# Single and paired swaps in a minibinder against a Nostocales β-1,3-glucan biosynthesis protein

Target, a β-1,3-glucan biosynthesis protein from Nostocales (possibly one domain of it): MKEILNRIEIWFNEHLPKVLADLNPGATESEIESLENQIGIQLPMSFREFYKWHNGQQGKTTGLFYGLEFLSLEGIFEQWKTWSDIIDVDETINEEIGGKSHIPGKVKEIYINKKWIPFVHDWGGNHIGIDFDPAERGRVGQVINFGRDEDVKFVLADDFESFLNWLMTQLESGNYIVDSEGYGSFNTMKPETEHFLDSVKLIYQSHL

Starting binder, 76 residues: MTKKEAKEKLKRLRYLLIKDFFGPPRPYYGSPYYSNRRSDRGPKYYKELEKINRPLFKLVMKELKEVKDYLAKIDE

Here is the predicted structure of the unmutated complex.
Amino acid sequence: MKEILNRIEIWFNEHLPKVLADLNPGATESEIESLENQIGIQLPMSFREFYKWHNGQQGKTTGLFYGLEFLSLEGIFEQWKTWSDIIDVDETINEEIGGKSHIPGKVKEIYINKKWIPFVHDWGGNHIGIDFDPAERGRVGQVINFGRDEDVKFVLADDFESFLNWLMTQLESGNYIVDSEGYGSFNTMKPETEHFLDSVKLIYQSHL
Amino acid sequence: MTKKEAKEKLKRLRYLLIKDFFGPPRPYYGSPYYSNRRSDRGPKYYKELEKINRPLFKLVMKELKEVKDYLAKIDE
């Protein structure tokens, strides 16, 4: 984790220093434990180390994850609670709407799951998160997309640290378009899209 | 209210919770509307929308539960 966090700081200090300035102070162990108690899930070691580094963004600039928001622990709970409340009031939603795993057997084919923990948000109910309830061929701790418009779930990485390594490999190889003026903007160059969740799926589909 | 009407109301309430509460859908890749809109849907826009929509969300949750309870009773 220390090596990855250093790579993040170097890249963002060079290309989007406003994003580093927008990060909250690191979370305490107690704050992380409070979230774990609220959601009923023990978070991976690498995830806890990442949040001790910084507790999400203030939201005054473009997001850390190719323009998408790096949720604070409070933000994680707010998004998780919203979806949890929807499932609780209408448990049939997953049967009626459903979902699809891009690779069969990796992600449960339901619309939303309380064991999908969001840490990225597009501000419109779409997420990247950690999957603690995978299908029979998936891994506990795998990183997936899910939410309002994310009907097809992709496994973006086998774990949180692998996701961060992938992210930094993309950035360090030059796969970005950034604008540091004002609020800022940040997305991939290949492909060029208006939303990172579209970019990441196109990248994964091109390697089938 | 009839059983058919309650089922239709349940579908609409569900749609409000999982779609409309979150605001307009994000543009998808290749849509004509994707290229014609200047982005005014940054974090500030969605944060204000969430503030406005939270009372509606709570109301829709209450009504959805009432409709489900009604449907459960008439199936008895």

The site on the target included a helical stretch carrying Thr82, Trp83, Ile86 and Val89, followed by Asp90 and Glu96. Nearby lay a loop bearing Trp123, Gly124 and Gly125, and a charged region around Arg148, Asp149, Glu150 and Asp198. The binder met this surface with three helices and a long loop.

All structures and binding effects here were model predictions, and experiments might show otherwise. At each step, a script made one or two swaps in the running best binder.

## 1. R14Y/Y34E

Binder Arg14 formed a salt bridge with target Asp90, hydrogen-bonded to Thr92 and lay against Ile93 and Glu96. Binder Tyr34 rested on Thr193 and Glu194 and hydrogen-bonded to the target's backbone.

The pair was predicted to be harmful and was dropped. The binder shifted, Tyr14 touched only Asp90, and Glu34 merely grazed Ser185. Removing a positive charge and adding a negative one probably suited this acidic surface poorly, though neither swap was tested alone.

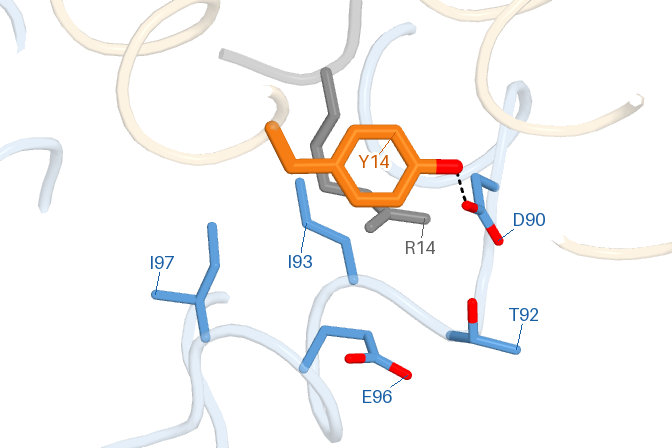
R14Y near target Asp90, Thr92 and Glu96, with the old side chain in gray, the new one in orange and target residues in blue. Only one of the repeated predictions is pictured each time, with dashes for its possible hydrogen bonds; some don't hold up in repeat predictions, and the text doesn't count them.

## 2. K19R/Y34F

Binder Lys19 paired with target Asp149 and hydrogen-bonded with Arg148. Binder Tyr34 reached the backbone of target Glu194 and His195.

These swaps were expected to reduce affinity. Arg19 only brushed its former partners, and Phe34 found no lasting contact. Phenylalanine lacks the hydroxyl for those hydrogen bonds, and arginine may have fitted poorly beside target Arg148; either could have contributed.

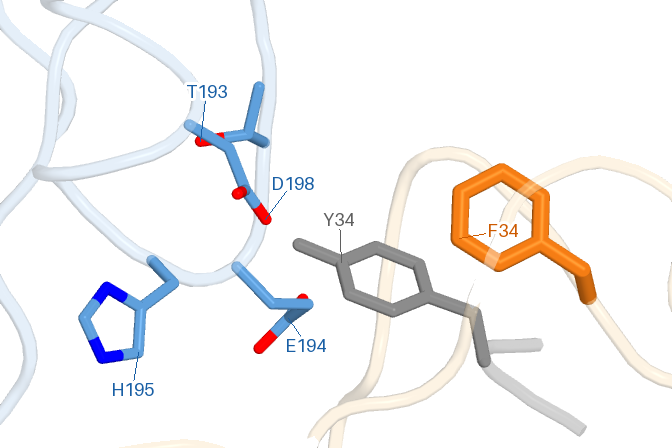
Y34F beside target Thr193, Glu194 and His195.

## 3. Y46F

Binder Tyr46, in the third helix, lay against target Trp123 and Gly124.

Removing its hydroxyl was predicted to be very harmful. No reliable binding arrangement emerged. The hydroxyl had shown no hydrogen bond to the target, so the contacts did not explain the loss.

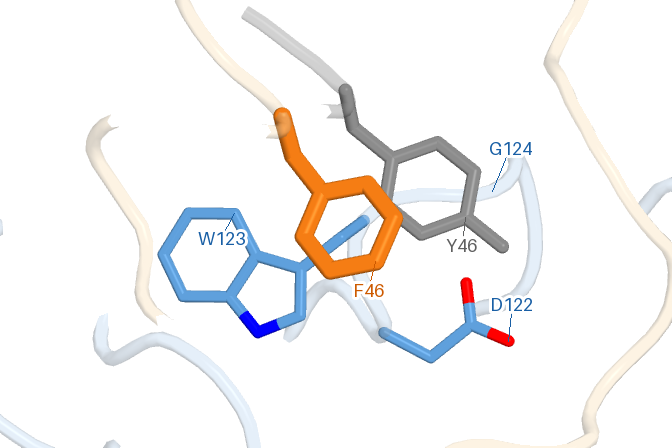
Y46F with target Asp122, Trp123 and Gly124.

## 4. R26N

From the binder's long loop, Arg26 formed salt bridges with target Glu150 and Asp198 and leaned on His195, close to the like-charged Lys201.

Asparagine here was expected to reduce affinity. Asn26 only skimmed target Arg148, and binder Phe22 and Gly23 lost contacts with that residue. A short, neutral side chain could not replace the salt bridges, which probably steadied the neighboring stretch too.

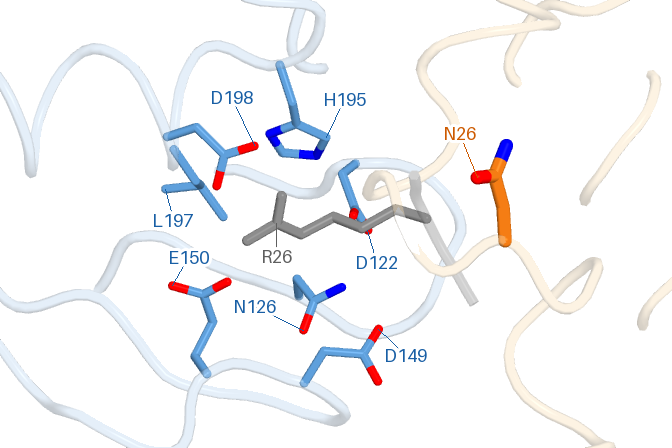
R26N near target Glu150, His195 and Asp198.

## 5. L17F

Binder Leu17, in the first helix, made only faint contact with target Ile86 and Val89.

The prediction for the larger ring was very harmful, and the binder could not be placed with confidence. Phenylalanine may have crowded the interface or the binder's own helices, but leucine's sparse contacts left the cause open.

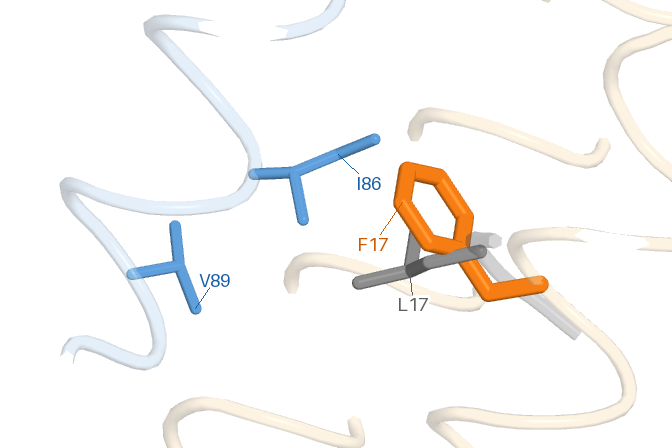
L17F next to target Ile86 and Val89.

## 6. R26Q

This step returned to binder Arg26 and its salt bridges with target Glu150 and Asp198.

Glutamine was predicted to be harmful. It hardly reached target Arg148 and Asp149, while binder Phe22 came away from Gly124 and Arg148. Being longer than asparagine did not restore the contacts, which suggested that arginine's charge mattered.

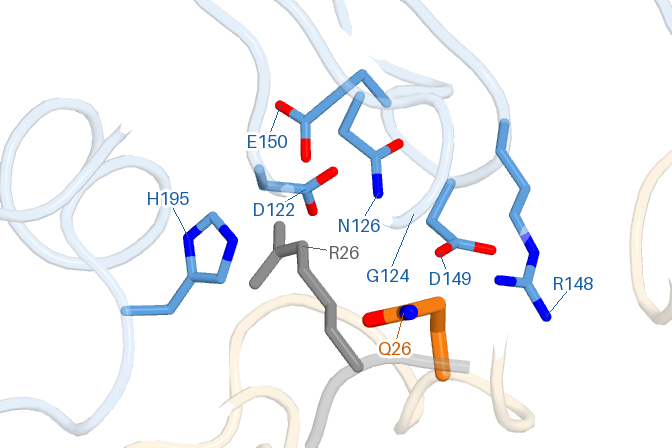
R26Q among target Arg148, Asp149, Glu150 and His195.

## 7. F22S/L64H

Binder Phe22 nestled among target Thr82, Trp83, Gly124, Gly125 and Arg148. Binder Leu64 sat against target Val89 and Asp90.

Together the swaps were expected to reduce affinity sharply. The model gave no dependable complex. Two hydrophobic contacts had been traded for polar side chains at once, a plausible cause that could not be divided between them.

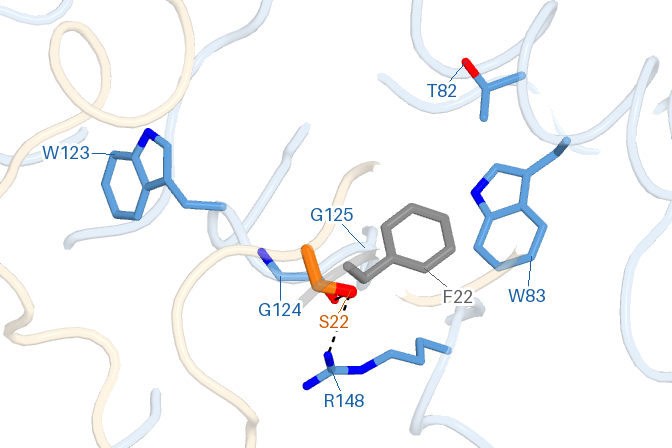
F22S with target Thr82, Trp83, Gly124, Gly125 and Arg148.

## 8. F22A

Here binder Phe22 changed alone, from a ring lodged between target Trp83 and the glycine loop to a methyl group.

The swap was predicted to be harmful. Ala22 scarcely touched Trp83, the binder moved, and contacts with target Ile93, Arg148 and Thr193 disappeared. Glycines leave room for a flat ring to lie close to the backbone, and alanine was probably too small to fill that space. The starting design remained the running best.

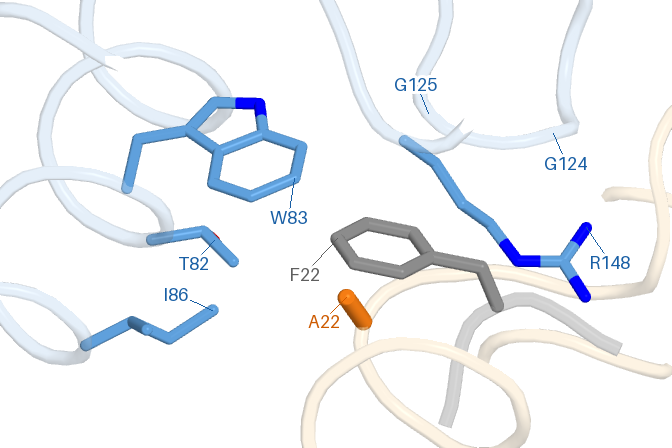
F22A near target Trp83, Gly124 and Gly125.

## 9. P43I

Binder Pro43, early in the third helix, touched target Trp123 and Tyr183.

Isoleucine was predicted to be helpful, and this design became the running best. Ile43 kept the Trp123 contact but not Tyr183. Elsewhere, binder Pro27 and Arg38 gained contacts with target Glu194, while Tyr34 lost its hydrogen bond there and Tyr46 left Gly124. A branched hydrophobic side chain suits a tryptophan face, and replacing proline may have let the helix settle differently.

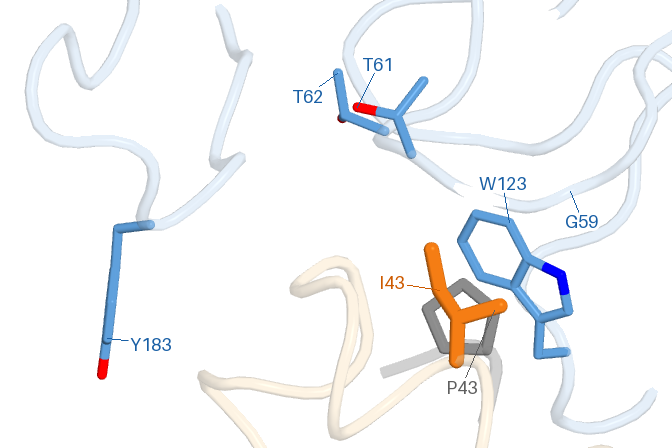
P43I beside target Thr61, Trp123 and Tyr183.

## 10. P24A/R37P

In the running best, binder Pro24 lightly touched target Arg148, and binder Arg37, in the second helix, formed a salt bridge with target Asp122.

The combination was expected to reduce affinity greatly. Ala24 made a backbone hydrogen bond to Arg148, but binder Lys19 lost contacts there, and Pro37 only grazed Asp122 and Glu194. The missing salt bridge and two changes in backbone flexibility probably outweighed the new bond.

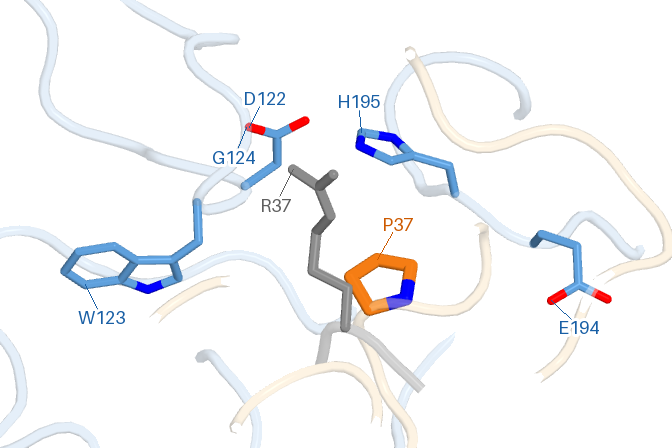
R37P near target Asp122, Trp123 and Glu194.

## 11. R26M/D40E

Binder Arg26 still bridged target Glu150 and Asp198 and now also contacted Asp149. Binder Asp40 sat loosely near target Lys60, Thr61, Thr62 and Tyr183.

This pair was predicted to be harmful, so neither swap was kept. Met26 just brushed Arg148, and Glu40 stayed at the fringe of Lys60 and Tyr183. Methionine has length but no charge, so the earlier results at position 26 made it the likelier cause.

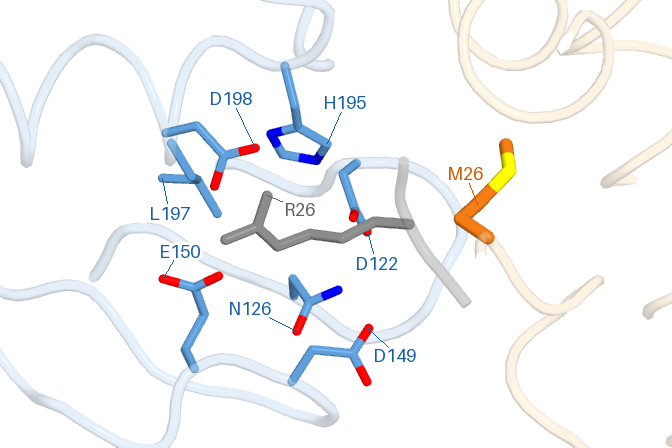
R26M with target Asp149, Glu150, His195 and Asp198.

## 12. Y46V

Binder Tyr46 now rested on target Trp123 alone.

Valine was expected to reduce affinity severely, and no trustworthy placement was found. Valine is short and favors helices poorly, which might have disturbed the third helix. Since phenylalanine had also fared badly here, loss of the ring could not be the whole explanation for this position's sensitivity.

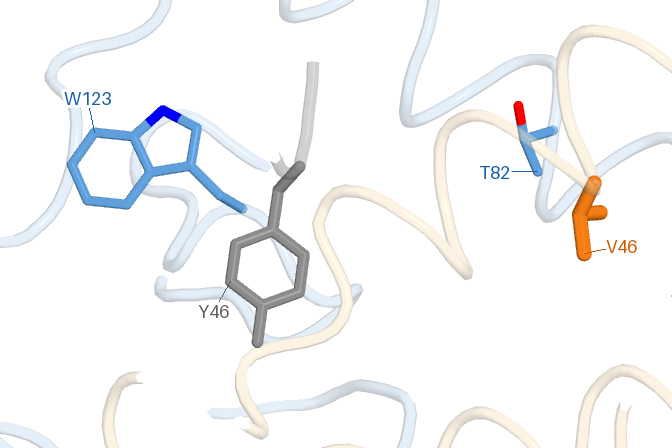
Y46V laid onto the earlier design's pose, with target Thr82 and Trp123.

## 13. R37P

Binder Arg37, salt-bridged to target Asp122, was replaced with Pro24 left in place.

On its own, the swap was predicted to be harmful. Pro37 settled against target Trp123, while binder Arg14 lost its salt bridge with Glu96. Proline removed a charge and a helical backbone hydrogen-bond donor, and either might have mattered. The larger loss in step 10 suggested that P24A had added to the harm there.

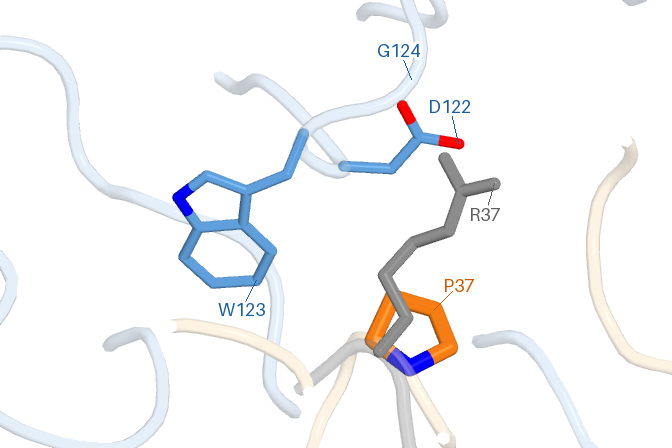
R37P with target Asp122, Trp123 and Gly124.

## 14. R26M/R38K

Binder Arg26 held its two salt bridges, while binder Arg38 lay along target Gly67, Leu68 and Trp123 and hydrogen-bonded to the backbone of Glu194.

The predicted effect was very harmful. Met26 had no stable partner, and Lys38 touched target Ser185 instead of arginine's former neighbors. Lysine kept the charge but lacked the broad guanidinium group, which may have compounded the loss at position 26.

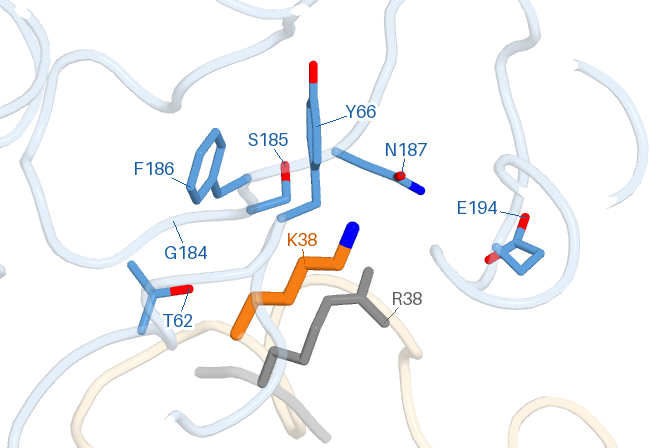
R38K near target Tyr66, Ser185 and Glu194.

## 15. D40E/M61L

Both positions lay in the binder's third helix. Asp40 hovered near target Lys60, Thr61, Thr62 and Tyr183, and Met61 covered target Asp85, Ile86 and Val89.

The pair was expected to enhance affinity and joined P43I in the running best. Glu40 formed a salt bridge with target Lys18 and rested on Thr61. Leu61 kept Asp85 and Val89, while binder Ile18 gained contact with Ile86. Glutamate's extra reach and leucine's compact shape were both plausible benefits, but neither was isolated, and Glu40 had made no such bridge in step 11.

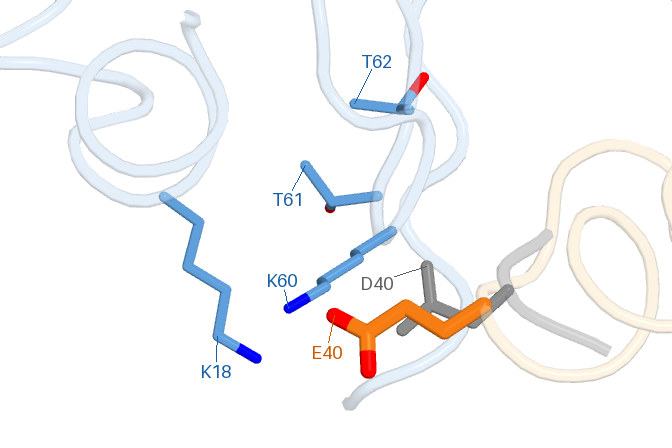
D40E with target Lys18, Lys60, Thr61 and Thr62.

## 16. I18K

Binder Ile18 now sat in a hydrophobic patch formed by target Trp83, Ile86 and Tyr111.

Lysine was predicted to be harmful. It kept Tyr111, touched Ile97 and hydrogen-bonded to the backbone of Arg148, but left Trp83 and Ile86. Binder Lys19 lost its own bond to that backbone. The new polar contact apparently did not repay the lost hydrophobic fit.

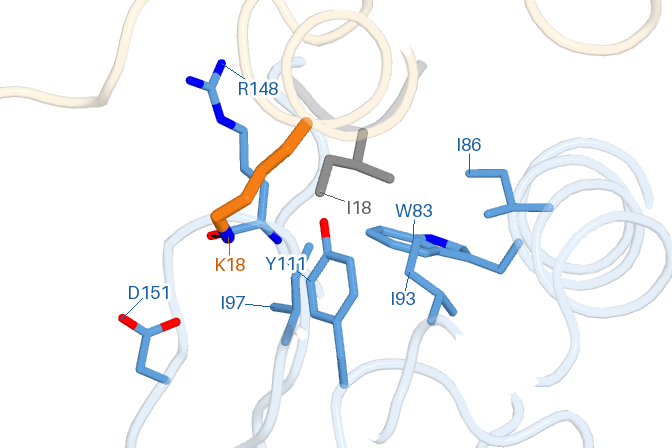
I18K among target Trp83, Ile86, Tyr111 and Arg148.

## 17. N36H/Y46F

Binder Asn36 had no persistent target contact, and binder Tyr46 by now only skimmed target Trp123.

These swaps were predicted to be harmless, with no clear gain, and the running best stayed as it was. His36 remained free of the target, and Phe46 skimmed Trp123 as tyrosine had. The contrast with step 3 suggested that position 46 mattered less in this background, although compensation by His36 could not be excluded.

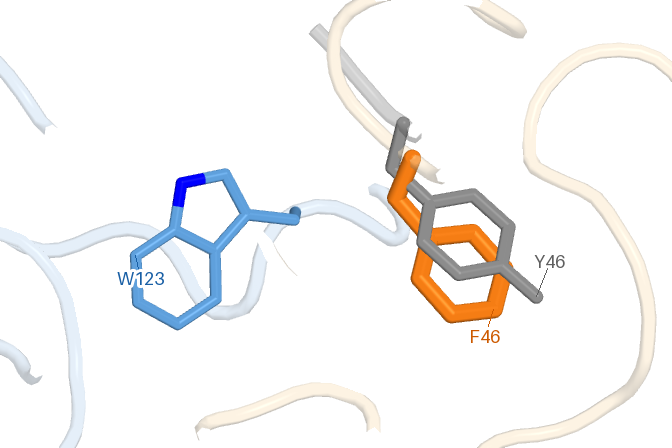
Y46F beside target Trp123.

## 18. I18K/F22G

Binder Ile18 touched target Trp83, Ile86 and Tyr111. One helical turn away, binder Phe22 filled the space by target Thr82, Trp83, Gly124, Gly125 and Arg148.

A large reduction in affinity was expected from this pair. Lys18 of the binder gained a salt bridge with target Asp151 and hydrogen bonds with Arg148, but Gly22 hardly met Gly124. The loss exceeded that of I18K alone, probably because glycine vacated the ring's site and made the helix more flexible.

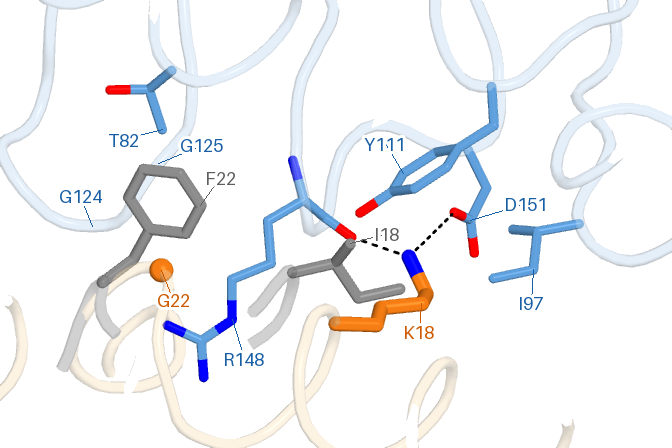
I18K/F22G with target Tyr111, Gly124, Arg148 and Asp151.

## The best design and what the target favored

The overall best, from step 15, carried D40E/P43I/M61L. It had a confidently modelled interface and was expected to enhance affinity greatly over the start.

Final binder: MTKKEAKEKLKRLRYLLIKDFFGPPRPYYGSPYYSNRRSERGIKYYKELEKINRPLFKLVLKELKEVKDYLAKIDE

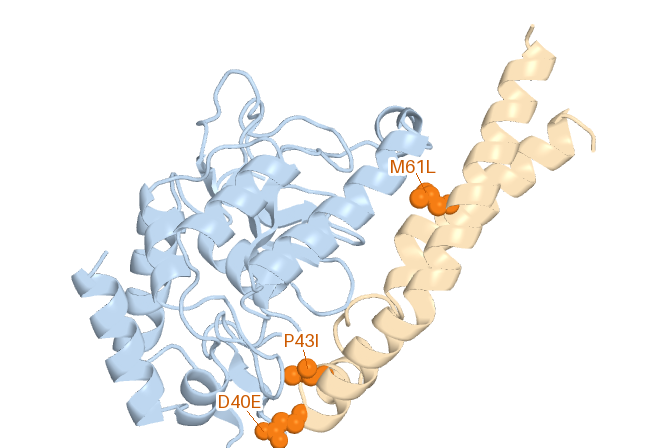
The final complex, with the target in pale blue, the binder in pale orange and side chains that differ from the start as orange spheres.

The predictions favored a hydrophobic center, with an aromatic ring at binder position 22 between target Trp83 and the glycine loop, and isoleucine at 18 against Trp83, Ile86 and Tyr111. They preferred leucine to phenylalanine at 17 and isoleucine to proline at 43, beside target Trp123. Leu61 on the target helix and Glu40 reaching target Lys18 were favored as a pair.

Around that center, the predictions favored positive side chains facing the target's acids, most clearly binder Arg26 between Glu150 and Asp198. Binder Arg14, Lys19, Arg38 and Leu64 also looked worth retaining, although each was changed only alongside another swap.

The swaps to avoid, on these predictions, were small side chains at 22, neutral ones at 26, lysine at 18, proline at 37 and valine at 46. Even phenylalanine at 46 was tolerated only in a later background, so a conservative swap still needed checking in the design that would carry it.